The target is a BLUF domain-containing protein from Sphingomonas.

Target sequence: MTLKSLTYTSLASLDLTGADVDAILAKARELNALDGITGLLVFNGTRFLQIIEGSPPAIDDLVNRLRRDPRHSAFEIRDEREIEDRMFADWSMELVRVSTDRIDARETVSRQLPDAVPDDVHQRLVTMTENISGNIDMRS

Starting design, an 89-residue minibinder: NIKKIAIKLLKILEILYELLRKKREESDEDDEEIEDLEYDVEHLMRAIVRYLRSKDDDEKLYKSIRRYFRSIYSRAKRYFDFLDELLNQ

Modelled complex:
């Protein structure tokens, strides 16, 4: 059976609170468990980065819903590939909250990624996290 | 004098938007970060205009505007090291 892995970024609506993000995660975990979708959601306070995996029809349907969701904008697919084995098999959806500091955000995501994640995917996720980060310059 | 601050932020974003457009046009290749930043600047500019037109002082929207501005500003400094002087005008 063929699995699809898809990574996207988006800009969170200015109206979203931390509590709103928690509610989004809770709903996503429920629905993803039903649809056989696993993955990781990264949030830095302004932008989302998400990698999802599952059957191609389930992923395609979720993407259609995500594109229409007014809780974010600027939905951009950054990677889409066929995979043989799940990278996030134990996670219906895991949320990683990161600071906007590039170094801290990179370290946090890198530490949380499962060993099953291949090196090239690992590096892309770290790079994408760095690219959406940067609104806290307190380190210099 | 919160609306005065918001007007200042809008003026800075207008300048930043033009700087980002020029940077993108000068590049031989697409830069996803520049494109995202351009979008985020325009999006925030629209939010500020909406805030300024409101009769009510929406403190939550203002705080979100400030948070997003700091994000955009920090990201933009990678490309334009003179931004700190713009804020001091």
């Amino acid at each position: 059976m063929t699995l699809k892995s898809l990574t996207y970024t988006s800009l969170a609506s200015l109206d979203l609170t931390g509590a709103d993000v928690d509610a989004i995660l809770a709903k996503a975990r429920e629905l993803n468990a039903l649809d056989g979708i696993t993955g990781l959601l990264v949030f830095n306070g302004t932008r989302f980065l998400q990698i999802i995996e599952g059957s191609p029809p389930a992923i395609d349907d979720l993407v259609n819903r995500l594109r229409r969701d007014p809780r974010h904008s600027a939905f951009e697919i950054r990677d889409e590939r066929e995979i043989e084995d799940r990278m996030f098999a134990d996670w219906s959806m895991e949320l990683v909250r990161v600071s906007t500091d590039r170094i801290d955000a990179r370290e946090t995501v890198s530490r949380q990624l499962p060993d099953a994640v291949p090196d090239d995917v690992h590096q892309r996720l770290v790079t994408m996290t760095e690219n959406i980060s940067g609104n806290i310059d307190m380190r210099s | 004098n919160i609306k005065k601050i918001a007007i200042k932020l809008l003026k800075i974003l207008e300048i930043l938007y033009e700087l980002l457009r020029k940077k993108r046009e000068e590049s031989d290749e697409d830069d996803e970060e520049i494109e995202d930043l351009e979008y985020d600047v325009e999006h925030l500019m629209r939010a500020i205009v909406r805030y300024l037109r409101s009769k009510d002082d929406d403190e939550k929207l203002y705080k979100s505007i400030r948070r997003y501005f700091r994000s955009i500003y920090s990201r933009a400094k990678r490309y334009f090291d003179f931004l700190d002087e713009l804020l001091n005008q």

None of these binders has been made or tested, so every structure and binding effect here is a prediction.

## Trial 1: A47I

We begin on the binder's second helix with A47I, where the alanine only grazes the target's L14. Predicted binding is impaired. The variant cannot be placed reliably on the target, perhaps because a larger side chain is hard to accommodate here. We keep the starting design as the baseline.

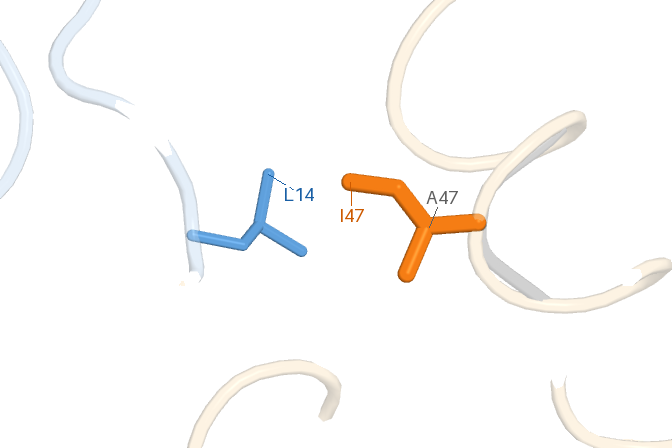
A47I near target L14, overlaid on the earlier pose, with the old side chain gray, the new one orange and target residues blue. Each close-up shows one of several predicted models, with close polar atoms joined by dashes; the discussion ignores those that don't recur across predictions.

## Trial 2: E32K and K77V

Binder E32, on helix 2, forms a salt bridge with target R78, while K77, on helix 3, has no lasting contact. The thing to know about E32K with K77V is that the pair weakens the predicted interaction. No dependable binding position emerges. Putting a positive charge opposite an arginine is a likely cause, though K77V may contribute. We drop both.

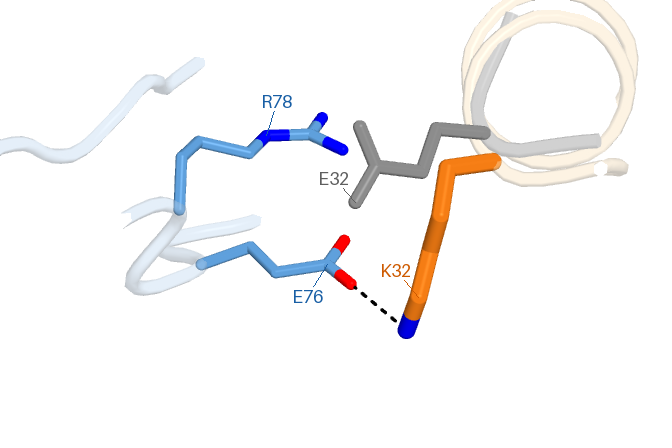
E32K with target E76 and R78.

## Trial 3: R70K

R70K exchanges one positive side chain for another on helix 3, where the arginine has no regular partner on the target. In the modelled complex, this is an essentially affinity-neutral change. The lysine finds no partner either, so there is probably little to gain or lose. The baseline stands.

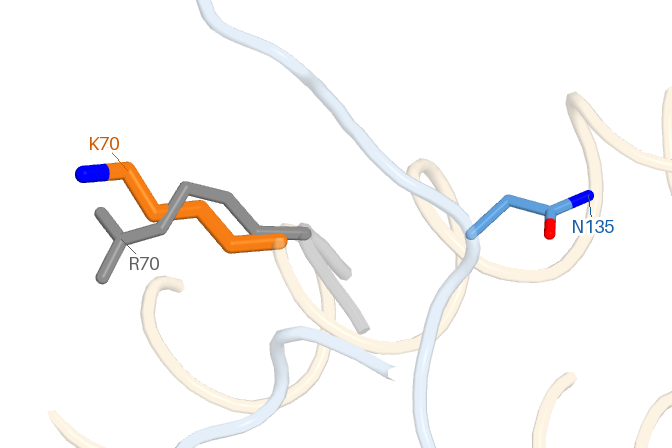
R70K with target N135.

## Trial 4: L44R and S71E

Binder L44, on helix 2, brushes target L14, and S71, on helix 3, brushes target T46. Under L44R and S71E, computed binding is impaired. How this variant would sit on the target is uncertain. Each substitution brings a charge close to an uncharged target residue, so either could be responsible, and neither is kept.

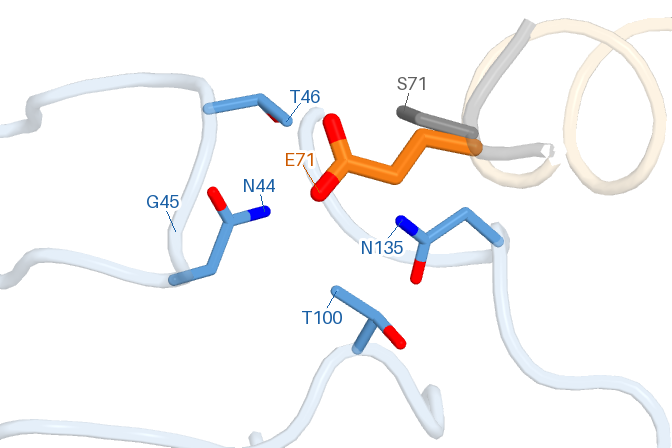
S71E, overlaid on the earlier pose, with target N44, G45, T46, T100 and N135.

## Trial 5: E33N and S71N

Binder E33, on helix 2, lies just within reach of target R102 and N131, and S71 has its light contact with target T46. Together, E33N and S71N are predicted to strengthen the interaction.

The binder's N33 now hydrogen bonds to target N131, while its N71 rests against target T46 and bonds to the backbone of I132. Binder R78 also gains a bond to the backbone of target E130, although binder E32 and Y39 lose some packing. An asparagine amide can both donate and accept hydrogen bonds, which seems to suit these polar partners. We cannot divide the credit, and both substitutions enter the baseline.

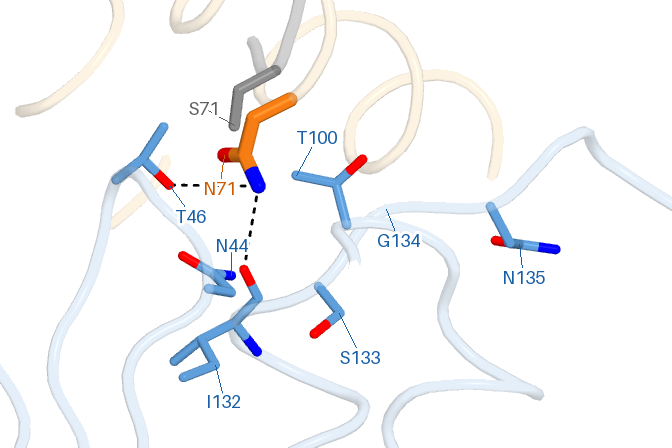
S71N with target N44, T46, T100 and I132 through N135.

## Trial 6: Y39H

Binder Y39, on helix 2, lies against target L11 and A74 and hydrogen bonds to S73. Y39H sharply reduces modelled affinity. The histidine keeps only the A74 contact, and binder R78 loses its bond to target E130. The smaller ring apparently cannot span the distance from L11 to S73, so the tyrosine stays.

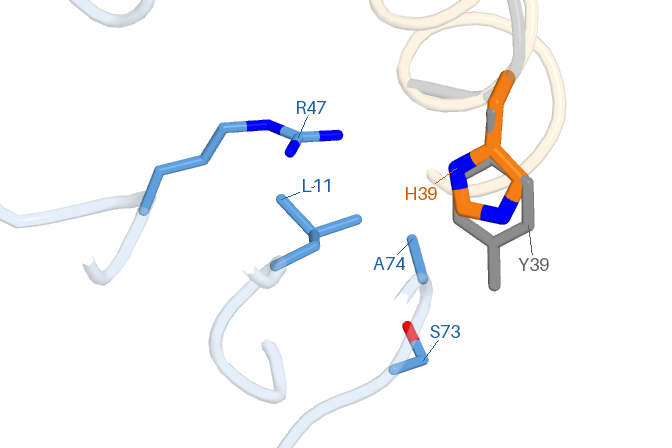
Y39H with target L11, R47, S73 and A74.

## Trial 7: R24K, N33E, Y39T and S64L

R24K alters a helix 1 residue with no lasting target contact. N33E and Y39T replace the binder's partners for target N131 and for L11, S73 and A74. S64L, on helix 3, replaces a serine that touches target L14 and bonds to its backbone.

Predicted binding is severely impaired, and the complex has no trustworthy arrangement. Three hydrogen-bonding residues change at once, so the tyrosine is only one suspect. All four substitutions are discarded.

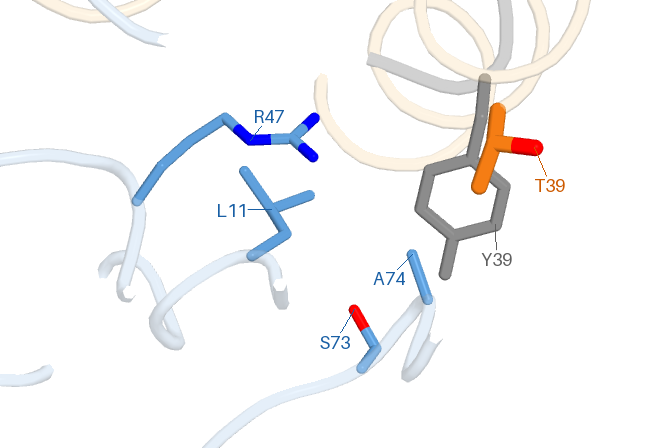
Y39T with target L11, R47, S73 and A74.

## Trial 8: Y39L and D81E

Y39L again replaces the tyrosine facing target L11, S73 and A74, while D81E lengthens a binder loop residue with no regular target partner. The pair greatly weakens the computed interaction and leaves the binder's placement unresolved. Leucine is hydrophobic but lacks tyrosine's reach and hydroxyl. That explanation fits histidine and threonine too, insofar as neither can reach as far, although D81E is not ruled out. The baseline is unchanged.

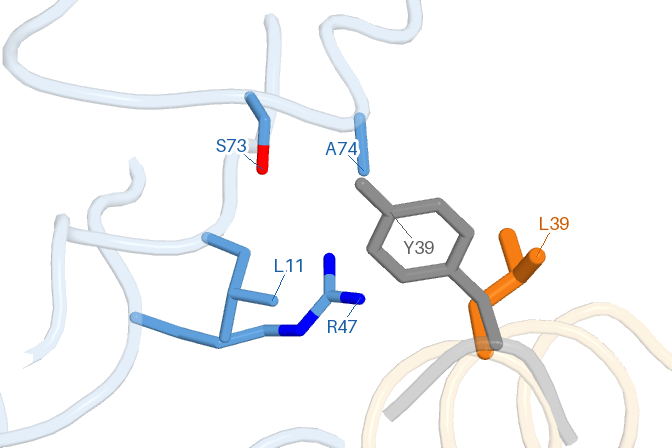
Y39L with target L11, R47, S73 and A74.

## Trial 9: L44M, K60R, N71Y and R75Y

Binder L44 grazes target L14, and K60, on helix 3, makes no persistent contact. Further along that helix, N71 engages target T46 and I132, and R75 touches target S133 while sitting near the like charge of R47.

L44M, K60R, N71Y and R75Y together bring a large drop in expected affinity, with no reliable docking. Two new rings may crowd the target around I132 and S133, outweighing any relief of charge repulsion, but no single substitution can be blamed. We keep none.

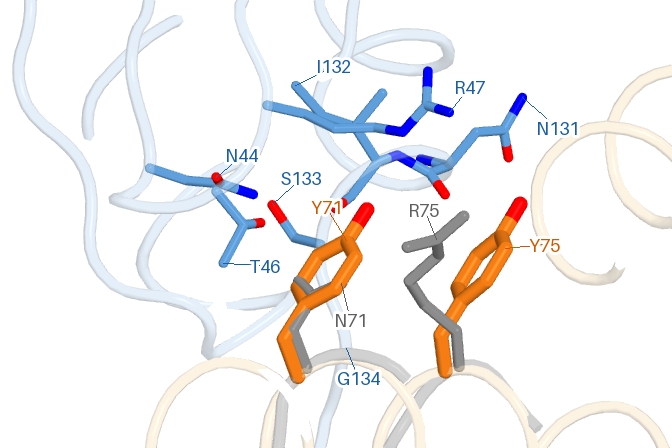
N71Y and R75Y, overlaid on the earlier pose, with target N44, T46, R47 and N131 through G134.

## Trial 10: E32D and L44M

E32D shortens the acid that pairs with target R78, and L44M replaces the leucine at the edge of target L14. Modelled binding is badly impaired, and the binder's position is again uncertain. Aspartate may be too short for the salt bridge. However, L44M also appears in the previous trial and could itself be harmful. Both are dropped.

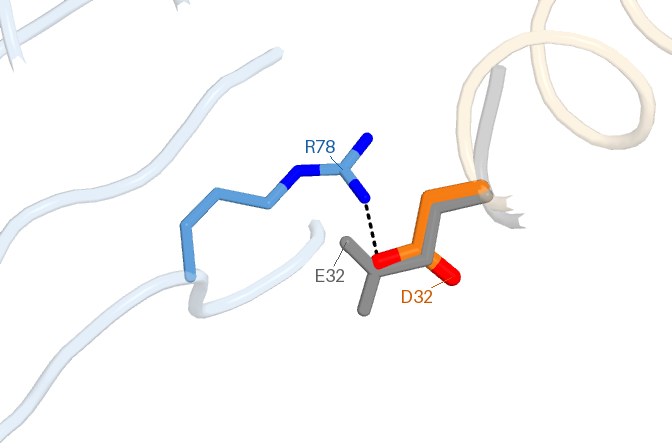
E32D with target R78.

## Trial 11: E18S

E18S removes a negative charge from helix 1, at a position with no lasting target contact. The substitution is predicted to strengthen the interaction. The serine does not engage the target either, so the contacts offer no explanation. E18S joins the baseline.

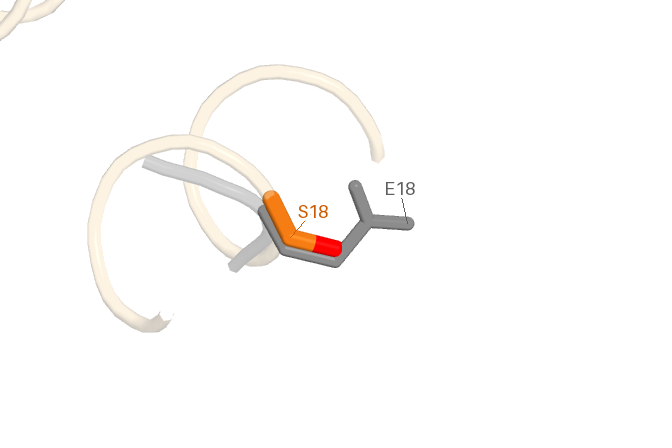
E18S, with no target residue close enough to be drawn.

## Trial 12: H43Y

Binder H43, on helix 2, leans against target L11. In the computed complex, H43Y is an affinity-enhancing change.

The tyrosine covers both target leucines, L11 and L14, and hydrogen bonds to the backbone of L14. On helix 3, binder R67 gains contact with target G45, and K77 forms a salt bridge with target D137. Tyrosine probably suits this spot because it offers a broad ring to the leucines and a hydroxyl to the exposed backbone. We carry it forward.

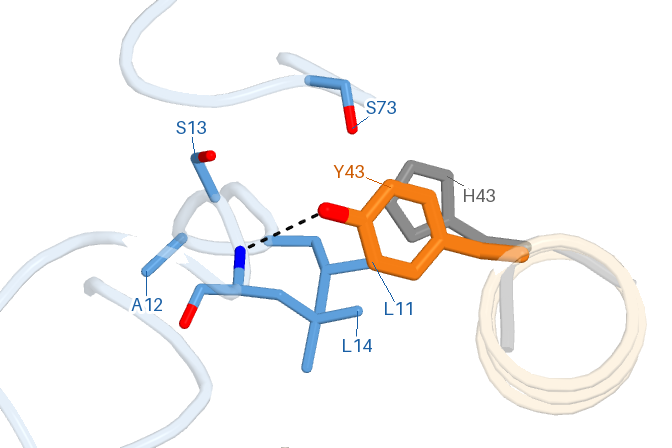
H43Y with target L11, A12, S13, L14 and S73.

## Trial 13: L44F, S74P, K77L and N88S

L44F changes the residue skimming target L14. On helix 3, S74P replaces a serine that touches target G134 and N135 and bonds to the N135 backbone, and K77L replaces the partner of target D137. N88S, on helix 4, changes a residue without a regular contact.

Predicted binding is strongly impaired. The proline touches target G134, N135 and I136 but makes no hydrogen bond, and the other three new residues have no steady partner. The salt bridge is gone, as is the bond from binder Y68 to the backbone of target S13. Lost polar contacts and a proline straining the helix are plausible causes that we cannot separate. The baseline stays.

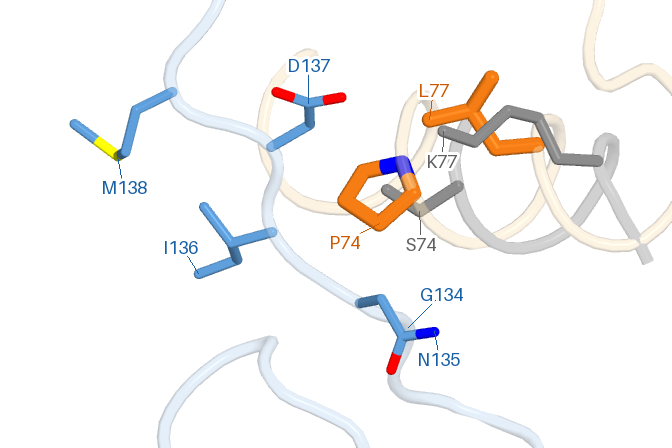
S74P and K77L with target G134 through M138.

## Trial 14: A47D

A47D returns to the binder alanine that just reaches target L14. It weakens the modelled interaction. The aspartate presses against L14, but that fuller contact puts a charge beside a hydrophobic side chain. Since isoleucine also does worse here, the simplest reading is that this position favors a small residue. We keep the alanine.

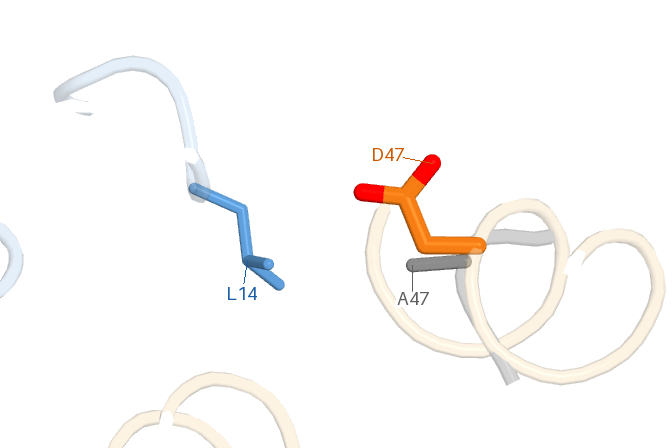
A47D with target L14.

## Trial 15: I5L, V41S, R53K and R70K

I5L on helix 1, and V41S and R53K on helix 2, change residues with no persistent target contact. R70K replaces an arginine that now skims target M138 and S140. As a set, these enhance predicted affinity.

Binder K70 settles against target M138, while the other three still have no regular partner. Binder S64 loses its bond to target L14, and R67 loses its packing against target G45. The lysine's hydrocarbon stem may suit the methionine, but R70K alone made little difference on the starting design, so the source of the gain is unclear. All four enter the baseline.

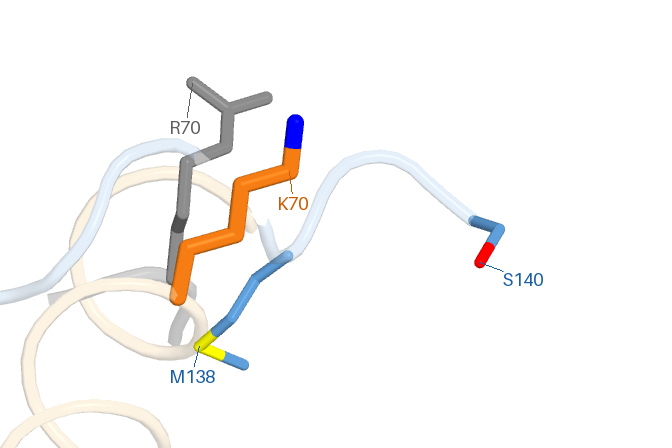
R70K with target M138 and S140.

## Trial 16: N71T

N71T replaces the binder asparagine that rests on target T46 and bonds to the backbone of I132. Computed binding is severely impaired, and no convincing placement remains. This single substitution shows how much the model depends on position 71. The shorter, branched threonine probably cannot reach the I132 backbone as the amide does. The asparagine stays.

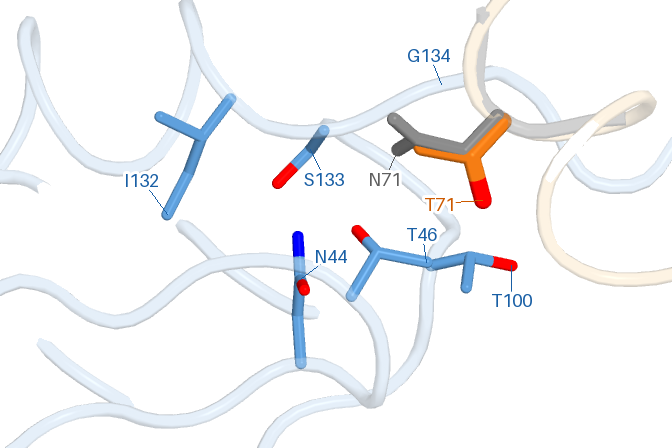
N71T, overlaid on the earlier pose, with target N44, T46, T100 and I132 through G134.

## Trial 17: I65V

I65V trims a helix 3 residue that has only glancing contact with target L14. It leaves the predicted interaction about where it is. Valine makes the same slight contact, suggesting that the extra carbon contributes little. We retain the baseline.

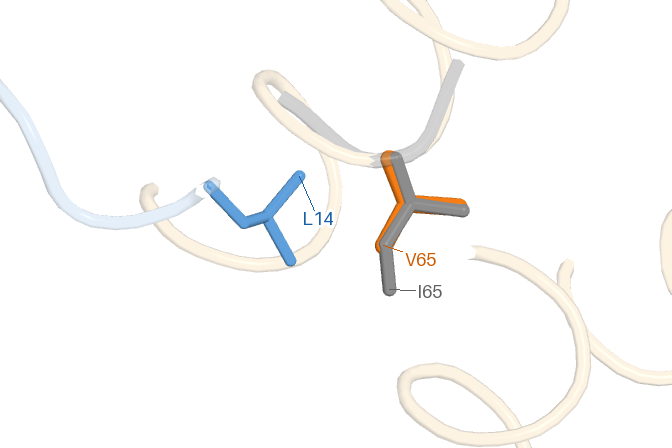
I65V with target L14.

## The final design

The best design is the one from trial 15, carrying I5L, E18S, E33N, V41S, H43Y, R53K, R70K and S71N. It is predicted to bind far better than the starting design, with a confidently modelled interface.

Final sequence: NIKKLAIKLLKILEILYSLLRKKREESDEDDENIEDLEYDSEYLMRAIVRYLKSKDDDEKLYKSIRRYFKNIYSRAKRYFDFLDELLNQ

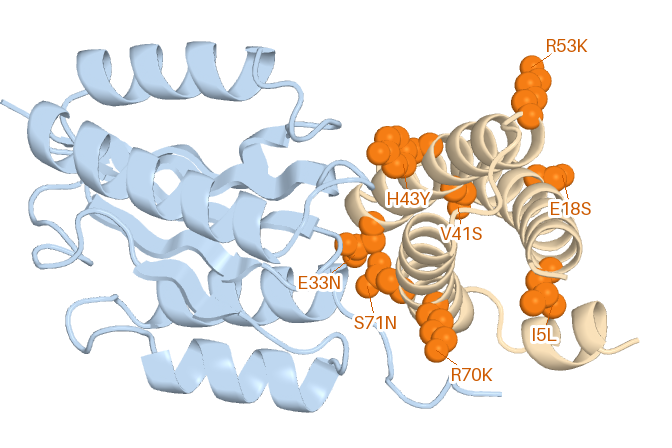
The whole final complex, with the target pale blue, the binder pale orange and side chains that differ from the start as orange spheres.

So what does this target want from a binder? The predictions favor tyrosines at binder positions 39, 43 and 68, around target L11 and L14. Their rings cover hydrophobic surface, and they hydrogen bond to target S73 and the backbone from A12 to L14. Single substitutions support Y39 and Y43, while Y68 is never varied.

Beside that patch, the models favor acids facing the target's arginines. Binder E32 pairs with R78, D40 with R47, and D36 with both, though only position 32 is varied, and never alone. They also favor small polar side chains along the target's stretch from N131 to N135: asparagine at binder position 71 above all, with asparagine at 33 and serine at 74. Binder K70 and Y73 extend the interface to target M138.

The predictions argue against shorter replacements for binder Y39 or N71, and against enlarging A47. Less certainly, because the substitutions come in groups, they discourage changing E32 or L44, adding rings at 71 and 75, or putting proline at 74. Positions away from the interface can also shift predicted binding, even when the contacts do not tell us why.